Mutating an antibody Fv against a bacterial anti-sigma factor antagonist

The target, an anti-sigma factor antagonist: MEMTISKERQTTIFTLKGRLDSNTAPQFEKQLHDFLVAPSSHLVFDFDDLEYISSAGLRIILNTAKAYNSSPYRFVACAMQEHVQEVFEISGFDSFITIHRSVDESLAALNEE

The starting Fv, numbered sequentially along each chain: VH: QVQLVQSGAEVKKPGSSVKVSCKASGYIYTSKVAHWVRQAPGQGLEWMGWINPSRGRTQYNEKFKGRVTITADKSTSTAYMELSSLRSEDTAVYYCARFFYGAFYWGQGTTVTVSS VL: DIQMTQSPSSLSASVGDRVTITCKASQNDGLLPAWYQQKPGKAPKSLISSFLWLPSGVPSRFSGSGSGTDFTLTISSLQPEDFATYFCQQMDFLTLTFGQGTKVEIK

The two are predicted to dock like this:
Amino acid sequence: MEMTISKERQTTIFTLKGRLDSNTAPQFEKQLHDFLVAPSSHLVFDFDDLEYISSAGLRIILNTAKAYNSSPYRFVACAMQEHVQEVFEISGFDSFITIHRSVDESLAALNEE
Amino acid sequence: QVQLVQSGAEVKKPGSSVKVSCKASGYIYTSKVAHWVRQAPGQGLEWMGWINPSRGRTQYNEKFKGRVTITADKSTSTAYMELSSLRSEDTAVYYCARFFYGAFYWGQGTTVTVSS
Amino acid sequence: DIQMTQSPSSLSASVGDRVTITCKASQNDGLLPAWYQQKPGKAPKSLISSFLWLPSGVPSRFSGSGSGTDFTLTISSLQPEDFATYFCQQMDFLTLTFGQGTKVEIK
């Protein structure tokens, strides 16, 4: 799995590529740690290039949502491929996480003026 | 308050089919995934499959290999499970279930009895 | 598919006892199982979600724990209304698997 971090309009964006599964989840969780302990901006996970997510990946996404729910900042996901988004729907986890169509839609929703 | 209401009990002969319905209250359920689970007398819970009405997709437990068909009618918030080529071991209570805000809500169950 | 094996298949306990039910998955997928309670003649009821959230109205004496392939449901002080059958359930990608159940009976 490849991951890049960028910032736009006071929002941090994690761009995910490849697979988020039991093999890749520990590294992702390590890189995410400081953002969850001390949130300092809104957070977007961009799933455009993520091809696969397992239960291990779902747990990380839900822990992120839980951490941000107790902060003044919001966490959203976006650009999920159909089969990835369906994992959230089958598990019922889409009721805890807002999923937008794109990064631009996410930024617009998070930073309305 | 979530309510899932299933169709009534059925008695069927071996080789026939049964179709069980599950109606959800509220319009937000027209896009929610429905699962079907059965429980034979004195036995545990056995997942049969799901339907995702918003995407028109289904997945089935391999055990039921071509005998189960799950459908949905979004306009009536109703999911259906049809089991064909019934055998005596298909005698069970059939449940529908849906996730709503992190909880799996169950219908009241439909008893299907398969006997000669 | 993940296989879920519960133990014990049944146990006898008294009101006030600490009760522990275990569930073992055939594979480590990193997600904790959900837990359900079922009373005779009734549909199952959610107790604990796959990420340890308790649905509204579930008493705090119920807790889930575990890691890897070994998971536990604990009832810290058994109450009269807790005599029931308990199931674990896990989702492997797009499929669901239930444990065979554990019946908790009055001693």

All structures and binding effects here were computed, not measured.

1. We began with heavy-chain R55G and Y101L and light-chain F51L. R55 had formed salt bridges with target E82 and E89, Y101 had grazed target S95 and F96, and F51 had rested against target L62, F93 and F96. As far as predicted binding went, the trio was detrimental, so the starting Fv remained the current lead. The pose shifted, and although both leucines found contacts, G55 had none. Losing the salt bridges probably contributed.

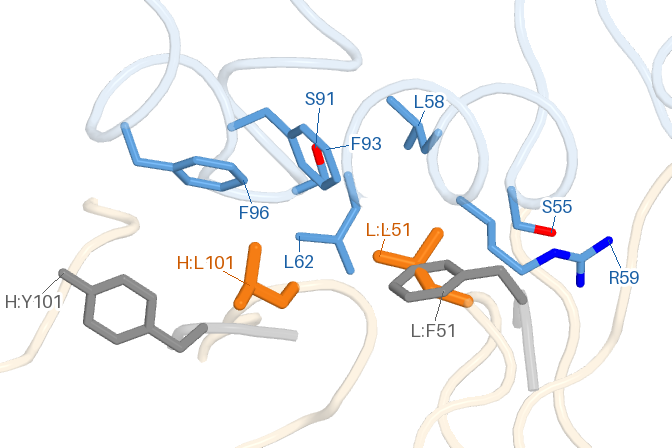
Light-chain F51L and heavy-chain Y101L near target L58, F93 and F96, with the old binder overlaid on the new pose, old side chains gray, new ones orange and target residues blue. Each close-up shows one of several predicted models, with close polar atoms joined by dashes; the text follows the consensus of the predictions, so the two can differ.

2. Light-chain W53N replaced a tryptophan lying against target K66 and F96. Following this mutation, the Fv was predicted to bind about as tightly as the current lead, which we kept. N53 made no steady contact, suggesting that the ring had contributed little here.

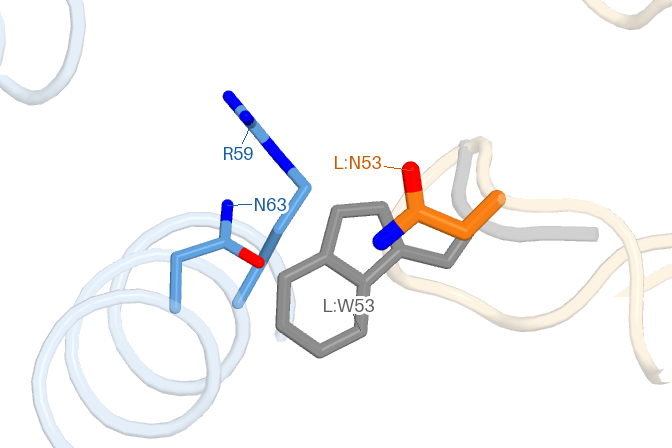
Light-chain W53N near target R59 and N63, with the old binder overlaid on the new pose.

3. Next came heavy-chain S31T and F99M with light-chain D29V. S31 had no steady contact, F99 sat against target S91 and G92, and D29 brushed target S55. These mutations made predicted binding stronger, and the design became the current lead. All three positions kept their contact patterns, leaving the gain unexplained.

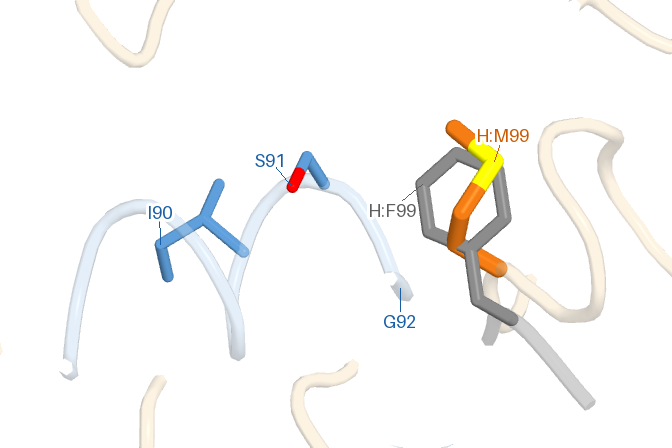
Heavy-chain F99M beside target I90, S91 and G92.

4. This design combined heavy-chain R57T with light-chain L52P and F93M. R57 had a salt bridge to target E86, L52 had no steady partner, and light-chain F93 touched target Y52. For predicted binding, the combination was roughly neutral, and we set it aside. T57 hydrogen-bonded to E86, and M93 added target S54 and V87, perhaps offsetting the lost salt bridge.

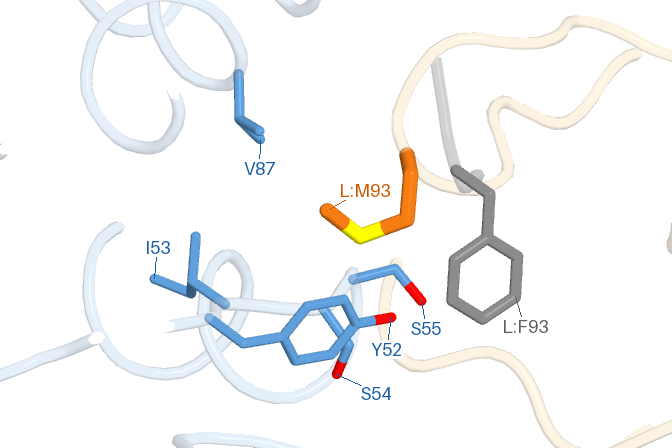
Light-chain F93M near target Y52, S54 and V87.

5. We then tried heavy-chain V33I and R55S with light-chain L31G. V33 had touched target E89 and I90, R55 had its two salt bridges, and L31 nestled against target S55, L58, R59 and F93. Afterwards, the Fv was expected to bind far less tightly, so the current lead stood. I33 kept both partners, but S55 on the heavy chain and G31 on the light chain only skimmed the target. Giving up charge pairing and hydrophobic contact together was the likely cost.

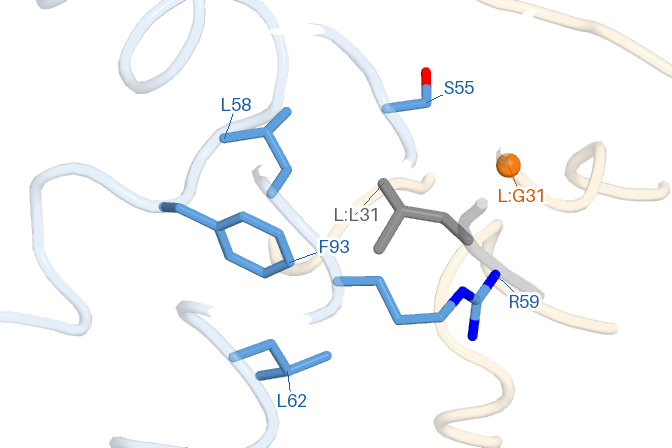
Light-chain L31G near target S55, L58, R59 and F93.

6. Light-chain F51V, L52P and P55A all fell in CDR-L2, where only F51 of the three had steady contacts, with target L62, F93 and F96. They made modelled binding stronger and were carried forward. V51 retained L62 and F96, while light-chain W53 gained target K66 and light-chain L54 gained F96. The loop may have settled better against these helices, though no single mutation could be credited.

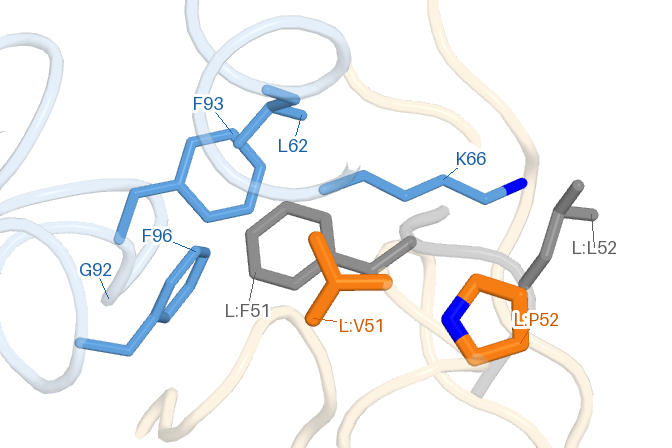
Light-chain F51V and L52P near target L62, K66 and F96.

7. Heavy-chain N52Y changed an asparagine that hydrogen-bonded to target E86 and E89. In terms of predicted binding, it was detrimental, and we dropped it. The tyrosine touched both glutamates but hydrogen-bonded only to E89. Heavy-chain H35 also lost its hydrogen bond to the target I90 backbone, and heavy-chain R55 its salt bridge to E89. The bulky ring apparently disturbed the surrounding polar network.

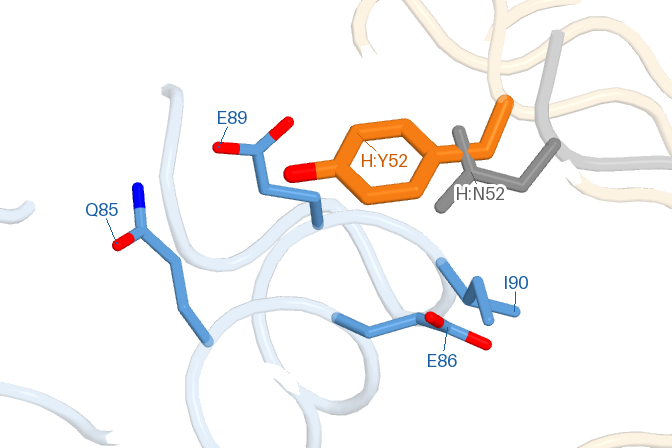
Heavy-chain N52Y beside target E86, E89 and I90.

8. Heavy-chain R55G, alone this time, removed the arginine that paired with target E82 and E89 and leaned on E86. Following it, the Fv was predicted to bind less tightly than the current lead, which stayed. The glycine made no steady contact. This acidic patch seemed to need a long, positively charged partner.

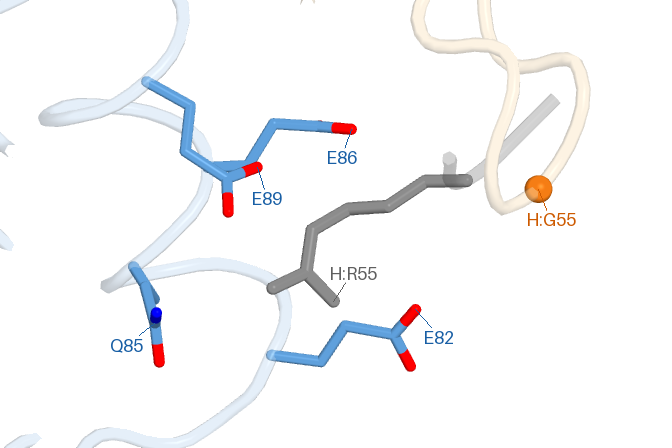
Heavy-chain R55G near target E82, E86 and E89.

9. Here we made heavy-chain W50V and R57K with light-chain L54N. W50 had pressed against target I90, R57 had paired with target E86, and L54 had touched target F96. The mutations made predicted binding far weaker and were discarded. The complex could not be modelled reliably, so we could only suspect the removal of two hydrophobic contacts.

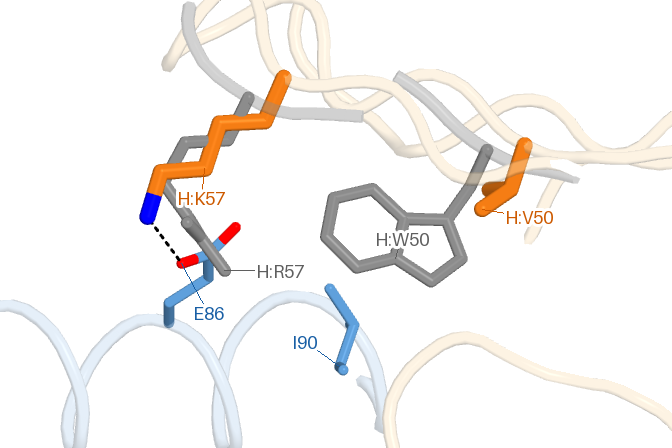
Heavy-chain R57K and W50V with target E86 and I90.

10. Light-chain G30K put a side chain on a glycine whose backbone hydrogen-bonded to target R59. As far as computed binding went, it was beneficial, giving a new current lead. K30 lay along target S55, A56 and R59, and light-chain D92 gained a hydrogen bond to S55. These additions apparently outweighed the like charge of R59 and some lost CDR-L3 contacts.

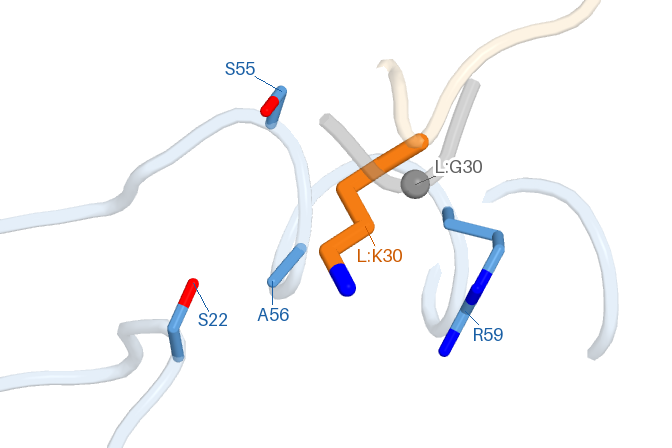
Light-chain G30K beside target S55, A56 and R59.

11. We turned to heavy-chain N52Y, S54K and F100Y. N52 had its hydrogen bonds to target E86 and E89, S54 grazed E89, and F100 grazed target S95. With these mutations, the Fv was expected to bind far less tightly, and none was kept. Y100 rested on S95 and K54 brushed target E82, but the heavy-chain H35 hydrogen bond and the R55 salt bridge to E89 vanished as in design 7, implicating Y52.

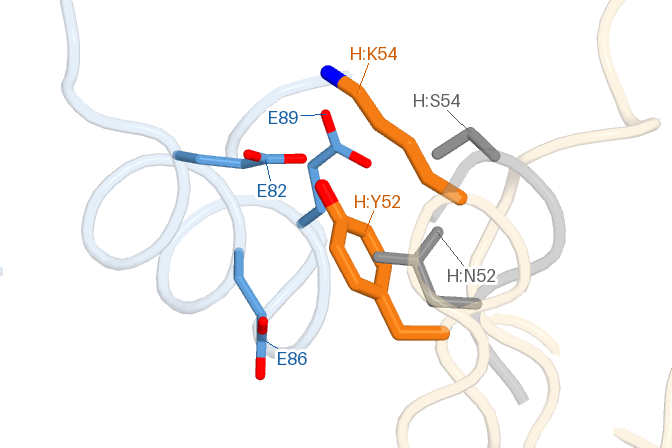
Heavy-chain N52Y and S54K near target E82, E86 and E89.

12. This design joined heavy-chain N52Y and S54K to light-chain K30G. N52 and S54 had faced target E89, with N52 also bonding to E86, while K30 lay along target S55, A56 and R59. The set made predicted binding far weaker, leaving the current lead unchanged. G30 regained its backbone bond to R59, but heavy-chain H35 again lost its bond to target I90. Both the tyrosine and the lost light-chain lysine plausibly hurt.

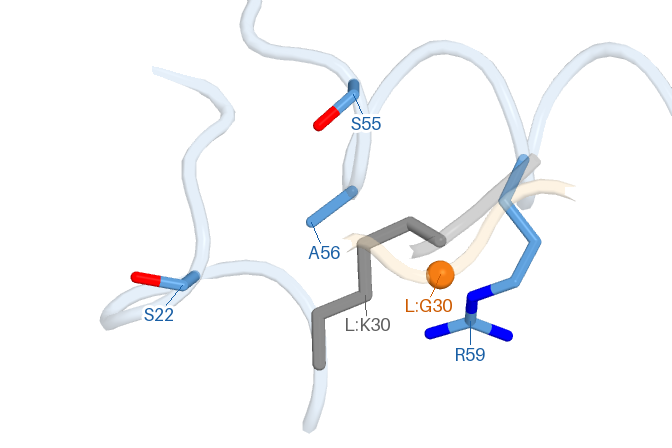
Light-chain K30G beside target S55, A56 and R59.

13. Heavy-chain N52Y was then tested alone on the current lead, again replacing the hydrogen-bond partner of target E86 and E89. For modelled binding, it was strongly detrimental, and we rejected it. Y52 bonded only to E89, and heavy-chain H35 and R55 lost the same contacts as in design 7. The tyrosine by itself could thus account for the large drops in designs 11 and 12.

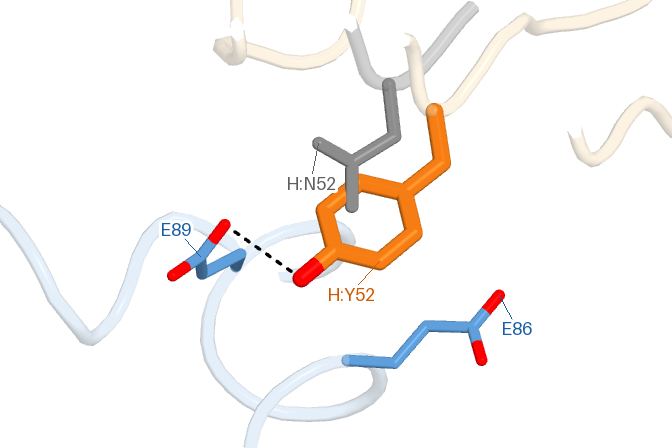
Heavy-chain N52Y beside target E86 and E89.

14. Next were light-chain K30G, W53G and F93L. K30 had lain along target S55, A56 and R59, W53 had touched target L62 and K66, and light-chain F93 had no steady contact. After these mutations, the Fv was predicted to bind less tightly, so the current lead held. L93 reached target S54, S55 and V87, but G53 had no steady partner, and light-chain D92 lost its bond to S55. Undoing design 10 probably contributed.

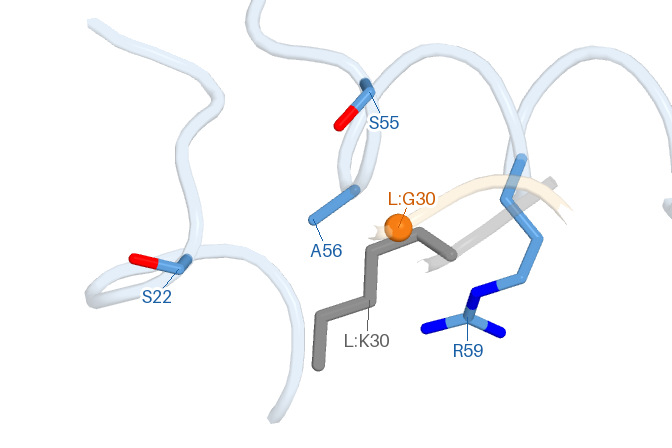
Light-chain K30G near target S22, S55, A56 and R59.

15. Heavy-chain S54K, on its own, replaced the serine that grazed target E89. It made predicted binding essentially no different and was not adopted. K54 did form a salt bridge with E89, but heavy-chain N52 and R55 already engaged that glutamate, so another partner may have added little.

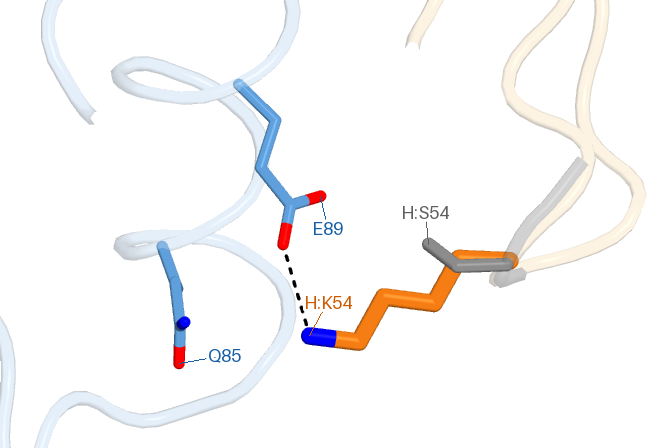
Heavy-chain S54K near target Q85 and E89.

16. We made heavy-chain R55Q and Y101F with light-chain V51I. R55 had paired with target E82 and E89, Y101 had a backbone hydrogen bond to target S95 and touched F96, and V51 sat against target L62 and F96. As far as predicted binding went, the set was strongly detrimental and was discarded. The pose shifted. I51 kept its partners and F101 lost its hydrogen bond, while Q55 only brushed E82 and E86. As with glycine and serine there, the missing charge was a likely cause.

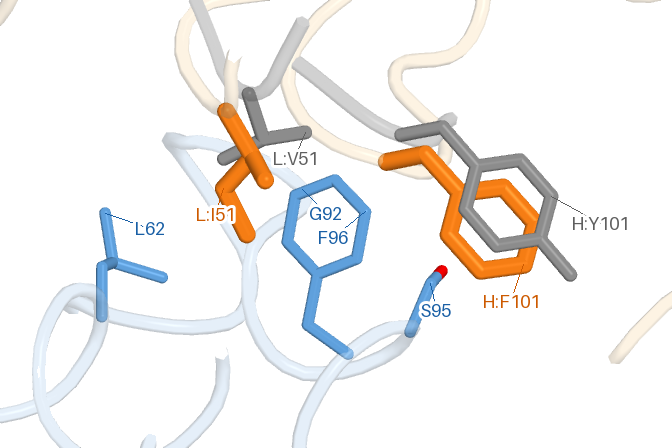
Heavy-chain Y101F and light-chain V51I near target L62, S95 and F96.

Design 10 was the best overall, with a confidently modelled interface and far stronger predicted binding than the start. It carried heavy-chain S31T and F99M and light-chain D29V, G30K, F51V, L52P and P55A.

Its sequence: VH: QVQLVQSGAEVKKPGSSVKVSCKASGYIYTTKVAHWVRQAPGQGLEWMGWINPSRGRTQYNEKFKGRVTITADKSTSTAYMELSSLRSEDTAVYYCARMFYGAFYWGQGTTVTVSS VL: DIQMTQSPSSLSASVGDRVTITCKASQNVKLLPAWYQQKPGKAPKSLISSVPWLASGVPSRFSGSGSGTDFTLTISSLQPEDFATYFCQQMDFLTLTFGQGTKVEIK

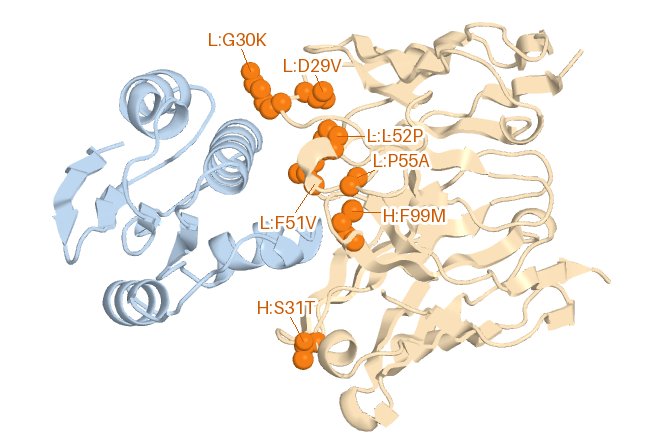
The whole final complex, with the target pale blue, the binder pale orange and side chains that differ from the start as orange spheres.

So what did this target want? At its acidic patch of E82, E86 and E89, the predictions favored arginine at heavy-chain 55 and a compact hydrogen-bonding asparagine at heavy-chain 52. Around target I90, S91 and G92, the best design used heavy-chain V33, W50 and M99, with H35 bonding to the backbone.

On the light chain, the predictions favored lysine over glycine at position 30, along target S55, A56 and R59. Hydrophobic light-chain L31, V51 and L54 covered target L58, L62, F93 and F96, although they were only ever varied alongside other positions. Light-chain 53 and heavy-chain 54 each tolerated a substitution without gain.

Above all, the predictions argued against tyrosine at heavy-chain 52 and uncharged residues at heavy-chain 55 and, less conclusively, against shrinking heavy-chain W50 or stripping the hydrophobic side chains from light-chain 31 and 54.